User: The target is an HTH LytTR-type domain-containing protein from Lactobacillaceae.

Target sequence: MKVRVEVDPTLPAPEVVVRVPAETAETAALVKTLADIGGPAAQLTVSLRGHQERVVVADILFCESAGHQVMIHTADRVLTTRVPLYKLATELPATFVRASKSAILNSEQVASLSKSLTGNLVRFQHSHKQLYVSRRYYGALKRVLERKG

Starting minibinder: NRFLFNAEGRAFMRRLAEEAPPEEFARVAQEVLARMESAEFESPELRERALDFMEDIEQAFIEVERRRLAQ

Here is the predicted structure of the unmutated complex.
């Protein structure tokens, strides 16, 4: 594996790019490990109407597919990217868990999980935003939330 | 034994979501989801198909609620 450093003064924080001839399970595990190392100041680069935007990963509440793009929600912003949700999930830390076939959420940002008429509703800290959690993923999410206590 | 909901149930629930009063859809959807949550499935494949159907119902409910709240 080759490792190099490229200096870019415009970067607000270090960035790691993993270049591979093909995606494998080993590559996915490596990317996940690197994402977890990034810590609370880690940033994700997204595209907004042709402009690149940066968002602090820890500030992300959830990401949700909407048509041809993925909406990235913070407490006060909505950003978009053409990166597919499954790819974002591989680039984000393990604290991001699946909420539905179309959404992942940051378990560190969850304020509460409650029952509703047709499913379960997540509310987030410092935000009125809400996200429904499908029955398929509820058990795993509940276990994650109970552990962080 | 397979759940007949995979064919007939999907069509019925979609039509109900599109045409019935929102509160009627919500009541029926809740009842169907509750029954499916308590059901035991013969195989992992049947369980996955049931979960897919339940997710479709959940999505339909979210859409119905969005329309109702926008009024």
């Amino acid at each position: 594996m080759k490792v190099r450093v490229e200096v870019d003064p415009t970067l607000p924080a270090p960035e790691v790019v993993v270049r591979v001839p093909a995606e494998t399970a080993e590559t996915a595990a490596l990317v996940k490990t690197l994402a977890d190392i990034g810590g609370p100041a880690a940033q994700l680069t997204v595209s907004l109407r042709g402009h690149q935007e940066r968002v602090v990963v820890a500030d992300i509440l959830f990401c949700e597919s909407a048509g041809h793009q993925v909406m990235i929600h913070t407490a006060d912003r909505v950003l978009t990217t053409r990166v597919p949700l499954y790819k974002l999930a591989t680039e984000l830390p393990a604290t991001f868990v699946r909420a539905s076939k179309s959404a992942i959420l940051n378990s560190e940002q969850v304020a509460s999980l409650s029952k509703s008429l047709t499913g379960n509703l997540v509310r987030f800290q410092h935000s009125h935003k809400q996200l429904y959690v499908s029955r398929r993923y509820y058990g795993a999410l509940k276990r994650v939330l109970e552990r962080k206590g | 034994n397979r759940f007949l909901f995979n064919a007939e149930g999907r069509a019925f629930m979609r039509r109900l979501a599109e045409e019935a009063p929102p509160e009627e859809f919500a009541r029926v959807a809740q009842e169907v989801l509750a029954r499916m949550e308590s059901a035991e499935f013969e195989s992992p494949e049947l369980r996955e198909r049931a979960l897919d159907f339940m997710e479709d119902i959940e999505q339909a409910f979210i859409e119905v609620e969005r329309r109702r709240l926008a009024q």

All structures and binding effects here are computed, not measured.

Is the binder's L51E+E58L variant worth synthesizing if my goal is tighter binding?

Advisor: No, it is predicted to bind worse. The mutations swap a leucine and a glutamate along binder helix 3. Neither this variant nor the starting design is placed reliably on the target, so contacts cannot explain the loss. The starting design remains the baseline.

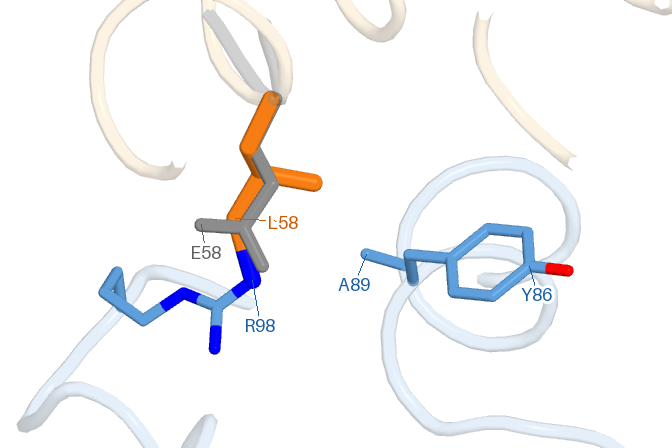
E58L near target Y86, A89 and R98, with the old binder overlaid on the new pose (old side chain gray, new one orange, target residues blue). Only one of the repeated predictions is pictured each time, with dashes for its possible hydrogen bonds; the discussion ignores those that don't recur across predictions.

User: Is binding better after E58Q, or not?

Advisor: It is not; the prediction is worse. Glutamine keeps roughly the shape of binder E58 but removes its charge, which suggests the charge is useful. The pose is too uncertain to name a partner.

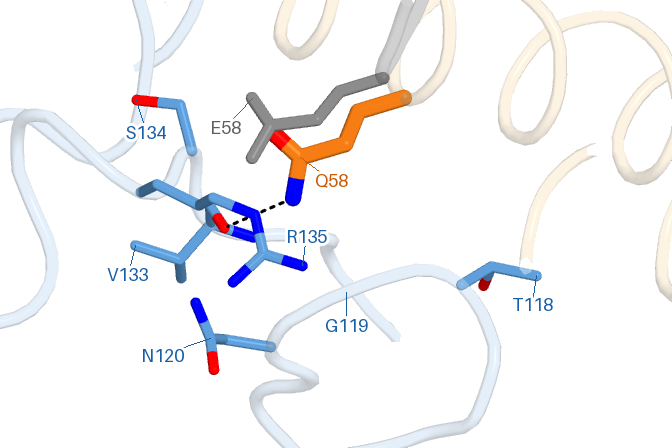
E58Q beside target T118, S134 and R135.

User: Would E58W strengthen how the binder grips the target?

Advisor: No, it weakens the modelled grip. A bulky aromatic replaces the acid, again without a dependable pose. Every replacement of binder E58 so far loses its charge, a possible common cause.

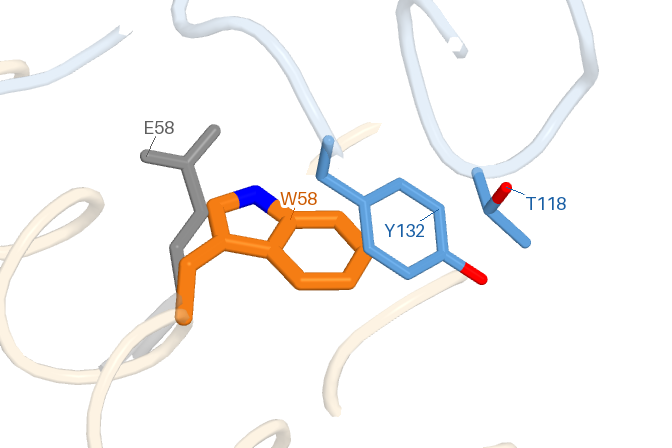
E58W near target T118 and Y132, with the old binder overlaid on the new pose.

User: Could you say whether M54Q+F61N is a favorable change for binding?

Advisor: It is predicted to be about neutral. Two hydrophobic side chains on binder helix 3 become polar amides, and the binding mode stays unresolved. Neither mutation is kept.

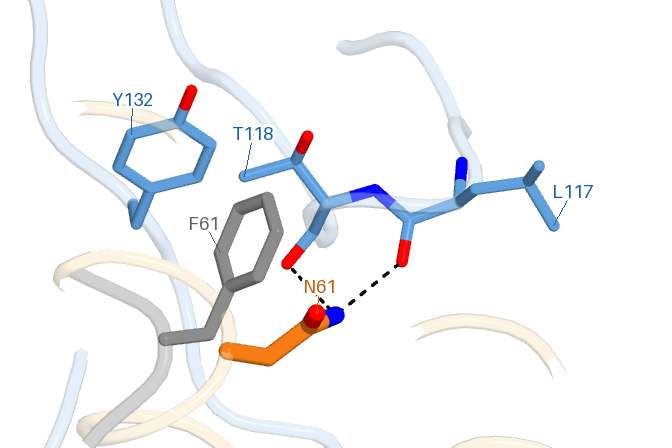
F61N beside target L117, T118 and Y132.

User: Can you tell me if I62F makes this a weaker binder?

Advisor: Not weaker, just about equivalent in the prediction. An aromatic ring replaces a branched side chain on helix 3 without settling where the binder sits. The baseline keeps I62.

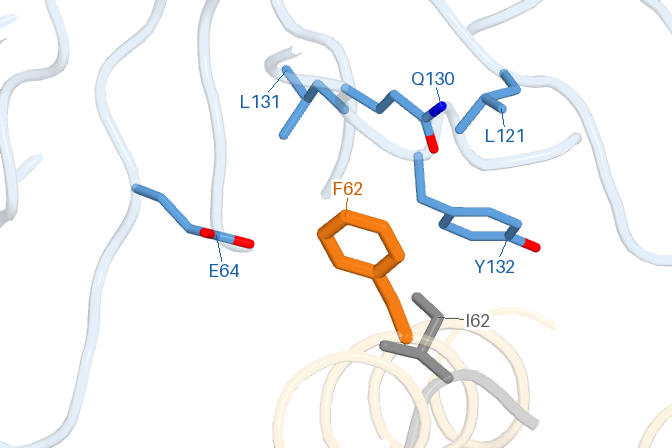
I62F near target L121, Q130 and Y132.

User: Does M54Q+E55D weaken binding?

Advisor: Yes, it is predicted to. Binder position 54 turns polar and the acid at 55 shortens. M54Q also appears in the neutral pair, so suspicion falls on E55D, but this step neither isolates it nor gives trustworthy contacts.

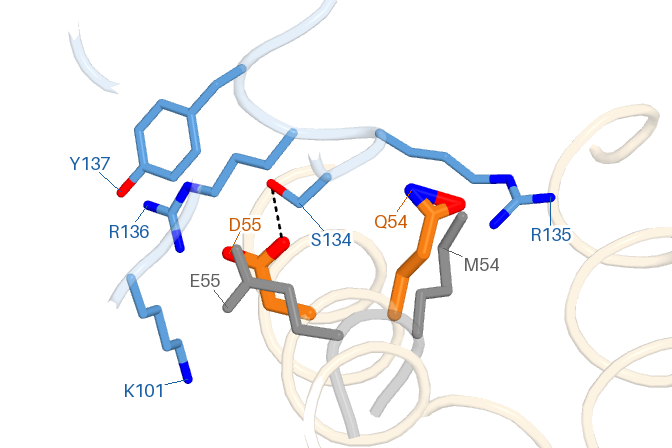
M54Q+E55D near target K101, S134, R135 and R136.

User: Is E55Q worth making for tighter binding?

Advisor: No, it is expected to bind worse. The binder loses a negative charge on helix 3 while keeping the side chain's length. That points to a role for the carboxylate, though no reliable structure shows one here.

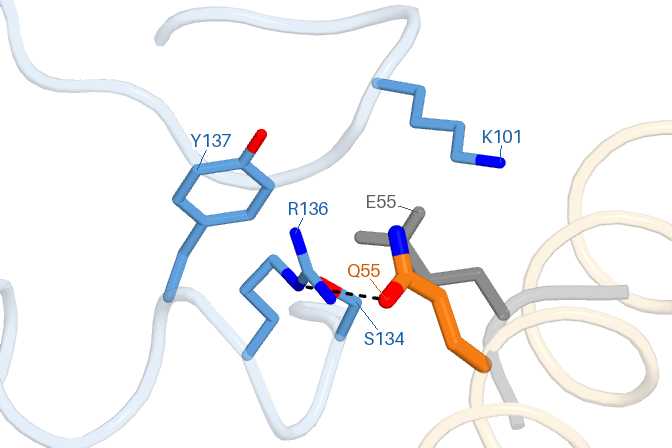
E55Q beside target K101, S134 and R136.

User: Is binding better after L33Q+E55Y?

Advisor: No, computed binding is worse. Binder helix 2 loses a leucine and helix 3 trades an acid for an aromatic. Losing E55 again may matter, but the effects cannot be separated and the placement remains uncertain. The baseline is still the starting design.

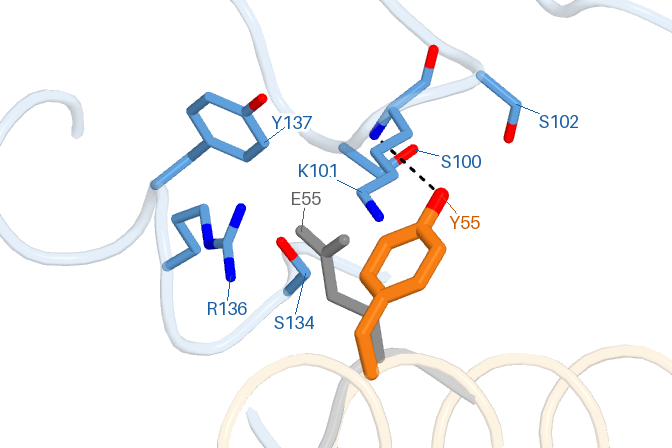
E55Y near target K101, S134 and Y137.

User: Would M54Y strengthen the grip?

Advisor: Yes, it strengthens predicted binding. The binder now takes a well-defined position, with Y54 on helix 3 lying against target R135. A tyrosine ring offers arginine a broad, flat surface, which may anchor the complex better than flexible methionine. M54Y enters the baseline.

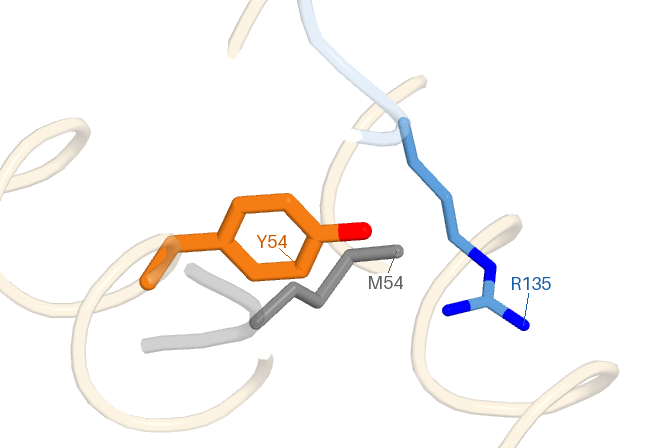
M54Y beside target R135.

User: Is A29L+D56T a favorable change?

Advisor: No, it is predicted to be strongly unfavorable. In the baseline, A29 on helix 2 just grazes target R135, and D56 on helix 3 forms a salt bridge with target K101. The variant has no dependable pose. Threonine cannot replace that charge pair, and leucine might crowd the arginine; either could be responsible.

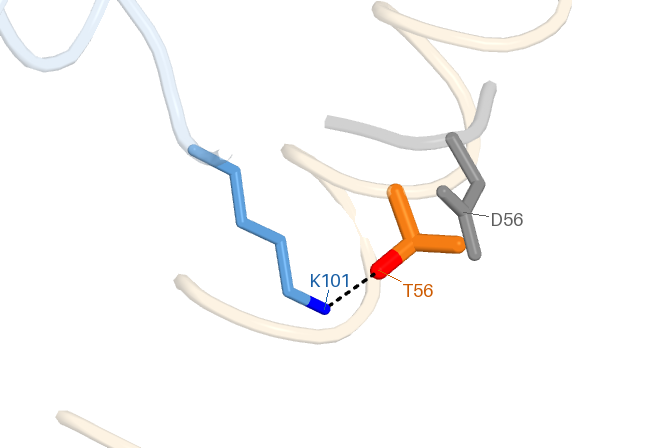
D56T beside target K101.

User: Does E58V+I62V make this a weaker binder?

Advisor: Yes, a far weaker one in the prediction. Binder E58 rests against target S134 and R135, forming both a salt bridge with R135 and a hydrogen bond to its backbone. Binder I62 contacts target G119 and Y132. Valine cannot make those polar bonds and is shorter than either residue, which may explain why the pose becomes uncertain.

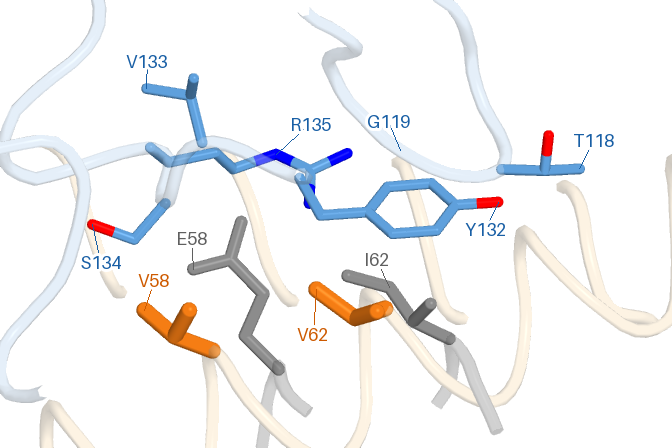
E58V+I62V near target G119, Y132, S134 and R135, with the variant overlaid on the earlier pose.

User: Does R49A+E58D weaken binding?

Advisor: Yes, modelled binding falls sharply, and the defined pose is lost. Binder R49, on helix 3, has no consistent target contact. Aspartate at 58 keeps the charge but may be too short to reach both the backbone and side chain of target R135. An indirect effect of R49A remains possible.

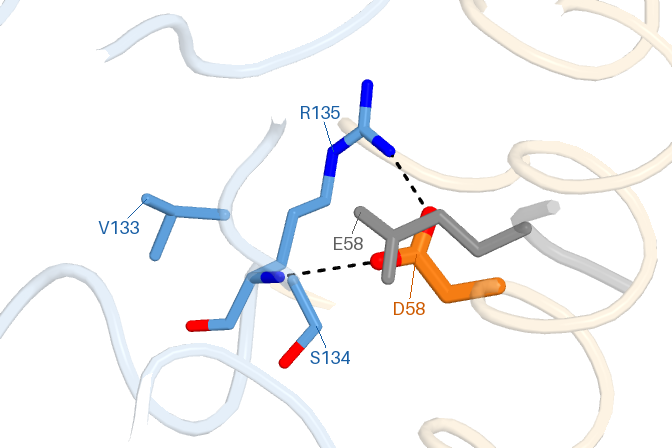
E58D beside target V133, S134 and R135.

User: Is Y54W+E58Y worth synthesizing?

Advisor: No, it is predicted to bind far worse. Both baseline residues engage target R135, and the variant cannot be placed with confidence. Two larger side chains may crowd that arginine, and tyrosine cannot supply the salt bridge. The baseline still carries only M54Y.

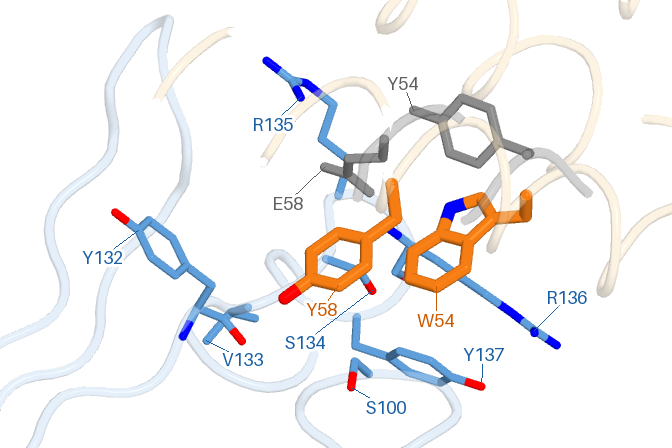
Y54W+E58Y near target S134, R135 and R136, with the variant overlaid on the earlier pose.

User: Is binding better after A29M+Q30D, or not?

Advisor: Better, yes, by a large predicted margin. On binder helix 2, A29 and Q30 only brush target R135; now M29 packs against it and D30 forms a salt bridge with it. This plausibly serves both parts of arginine, its hydrocarbon stem and its charged tip. Binder A26 also gains contact with target L117, and binder E55 gains packing and a salt bridge with target R136. Both mutations join the baseline, their separate shares unknown.

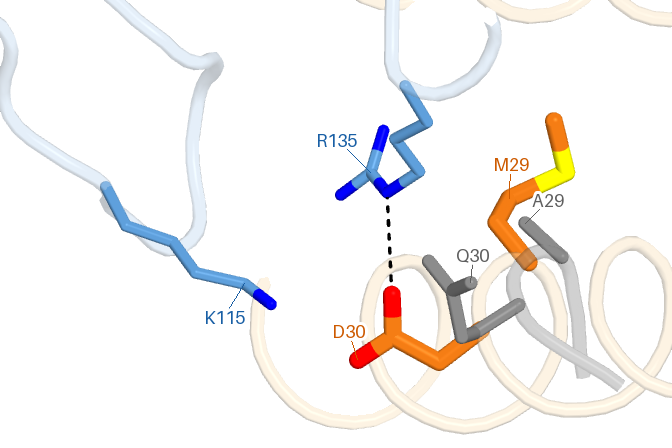
A29M+Q30D near target K115 and R135.

User: Would A26Q+Q59E strengthen the grip?

Advisor: No, the computed grip weakens. On binder helix 2, Q26 keeps alanine's contact with target L117 and adds hydrogen bonds to that residue's backbone and to target R135. On helix 3, Q59 skims target S100 and S102, while E59 skims K101 and S102. Packing is lost between binder P22 and target T118, and between binder E55 and target R136, so the new bonds may come at the expense of fit elsewhere. The pair is dropped.

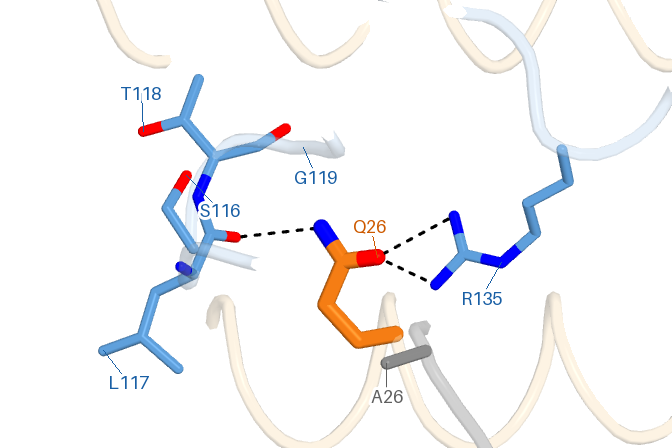
A26Q beside target L117, T118 and R135.

User: Could you say whether V64K+R66Q is favorable?

Advisor: Yes, it is predicted to be favorable. Both sit on binder helix 3. Position 64 has no lasting target contact before or after, and Q66 lightly touches target Y132, where R66 has no steady partner. Binder A26 and E55 even lose their packing on target L117 and R136, respectively, so the contacts do not explain the gain. Both mutations are carried forward.

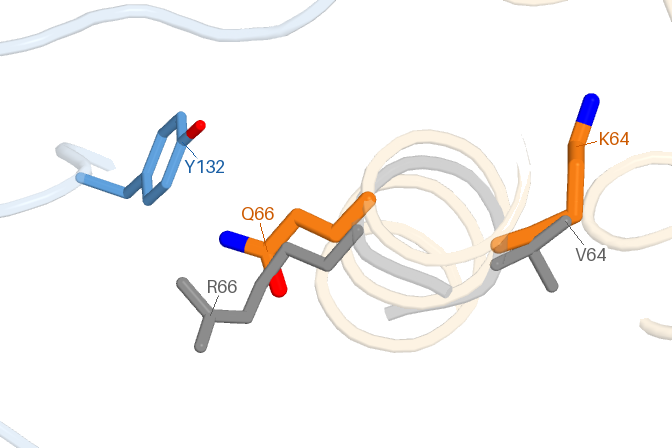
V64K+R66Q shown with target Y132.

User: Does I62F make this baseline a weaker binder?

Advisor: Yes, it is modelled as weaker. Binder I62 lies against target Y132, whereas F62 also reaches target G119 and L121. Binder E58 gains contacts with target Y132, and binder E55 with target R136. These additions do not explain the loss, though the ring may fit awkwardly. It brings no benefit in the starting design either, and I62 stays.

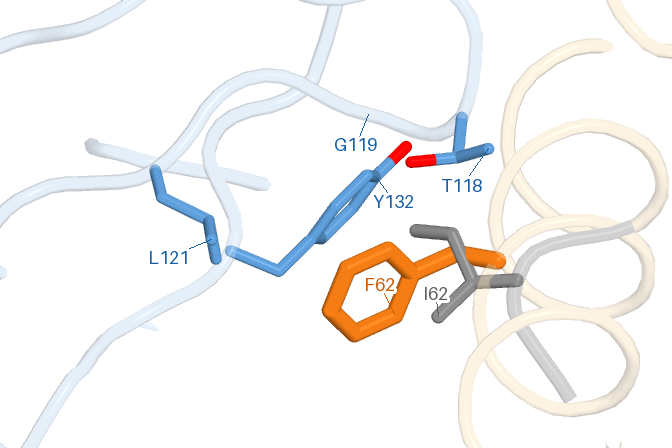
I62F among target T118, G119, L121 and Y132.

User: Does E55D weaken binding?

Advisor: Yes, according to the prediction. Binder E55 nestles against target K101 and S134, hydrogen bonds to the K101 backbone and to S134, and forms a salt bridge with target R136. D55 keeps the bridge and touches K101 and R136, but loses both hydrogen bonds, probably because it is one carbon shorter. Binder E48 also loses its bridge to target R136, and binder D52 its packing on target K101. A new hydrogen bond from binder Q66 to target Y132 apparently does not compensate, and E55 stays.

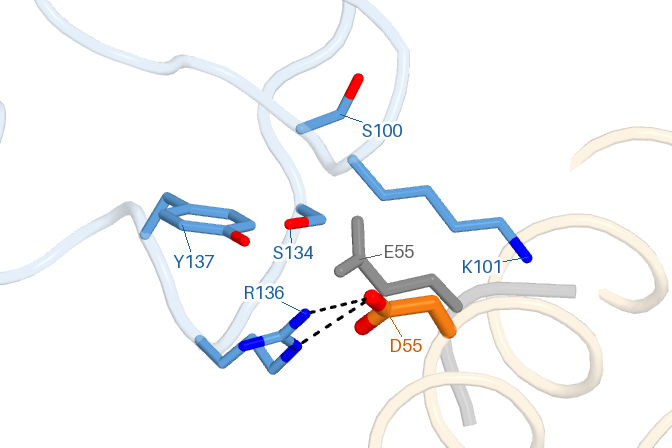
E55D beside target K101, S134 and R136.

User: Which design comes out best overall?

Advisor: The one carrying A29M+Q30D+M54Y+V64K+R66Q. It is predicted to bind far better than the start, with a confidently modelled interface.

Final sequence: NRFLFNAEGRAFMRRLAEEAPPEEFARVMDEVLARMESAEFESPELRERALDFYEDIEQAFIEKEQRRLAQ

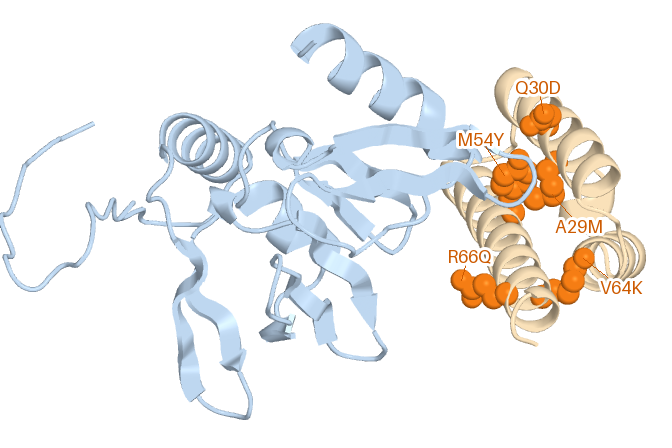
The whole final complex, with the target pale blue, the binder pale orange and side chains that differ from the start as orange spheres.

User: What does this target want from a binder?

Advisor: The predictions favor acids and close packing around target K101, R135 and R136. Target R135 is the hub, met by the binder's aromatic Y54, flexible hydrophobic M29, and acidic D30 and E58. Binder D52 and D56 pair with target K101, while binder E48 and E55 pair with target R136, against which binder L33 and L51 also rest. Alongside, binder P22, E23, F61 and I62 cover target L117, T118 and Y132.

Glutamate is favored at binder positions 55 and 58, probably because it combines charge with the reach to bond to the target backbone. The predictions argue against shortening or neutralizing those acids and against enlarging binder I62 to phenylalanine. Extra contacts alone do not guarantee better predicted binding.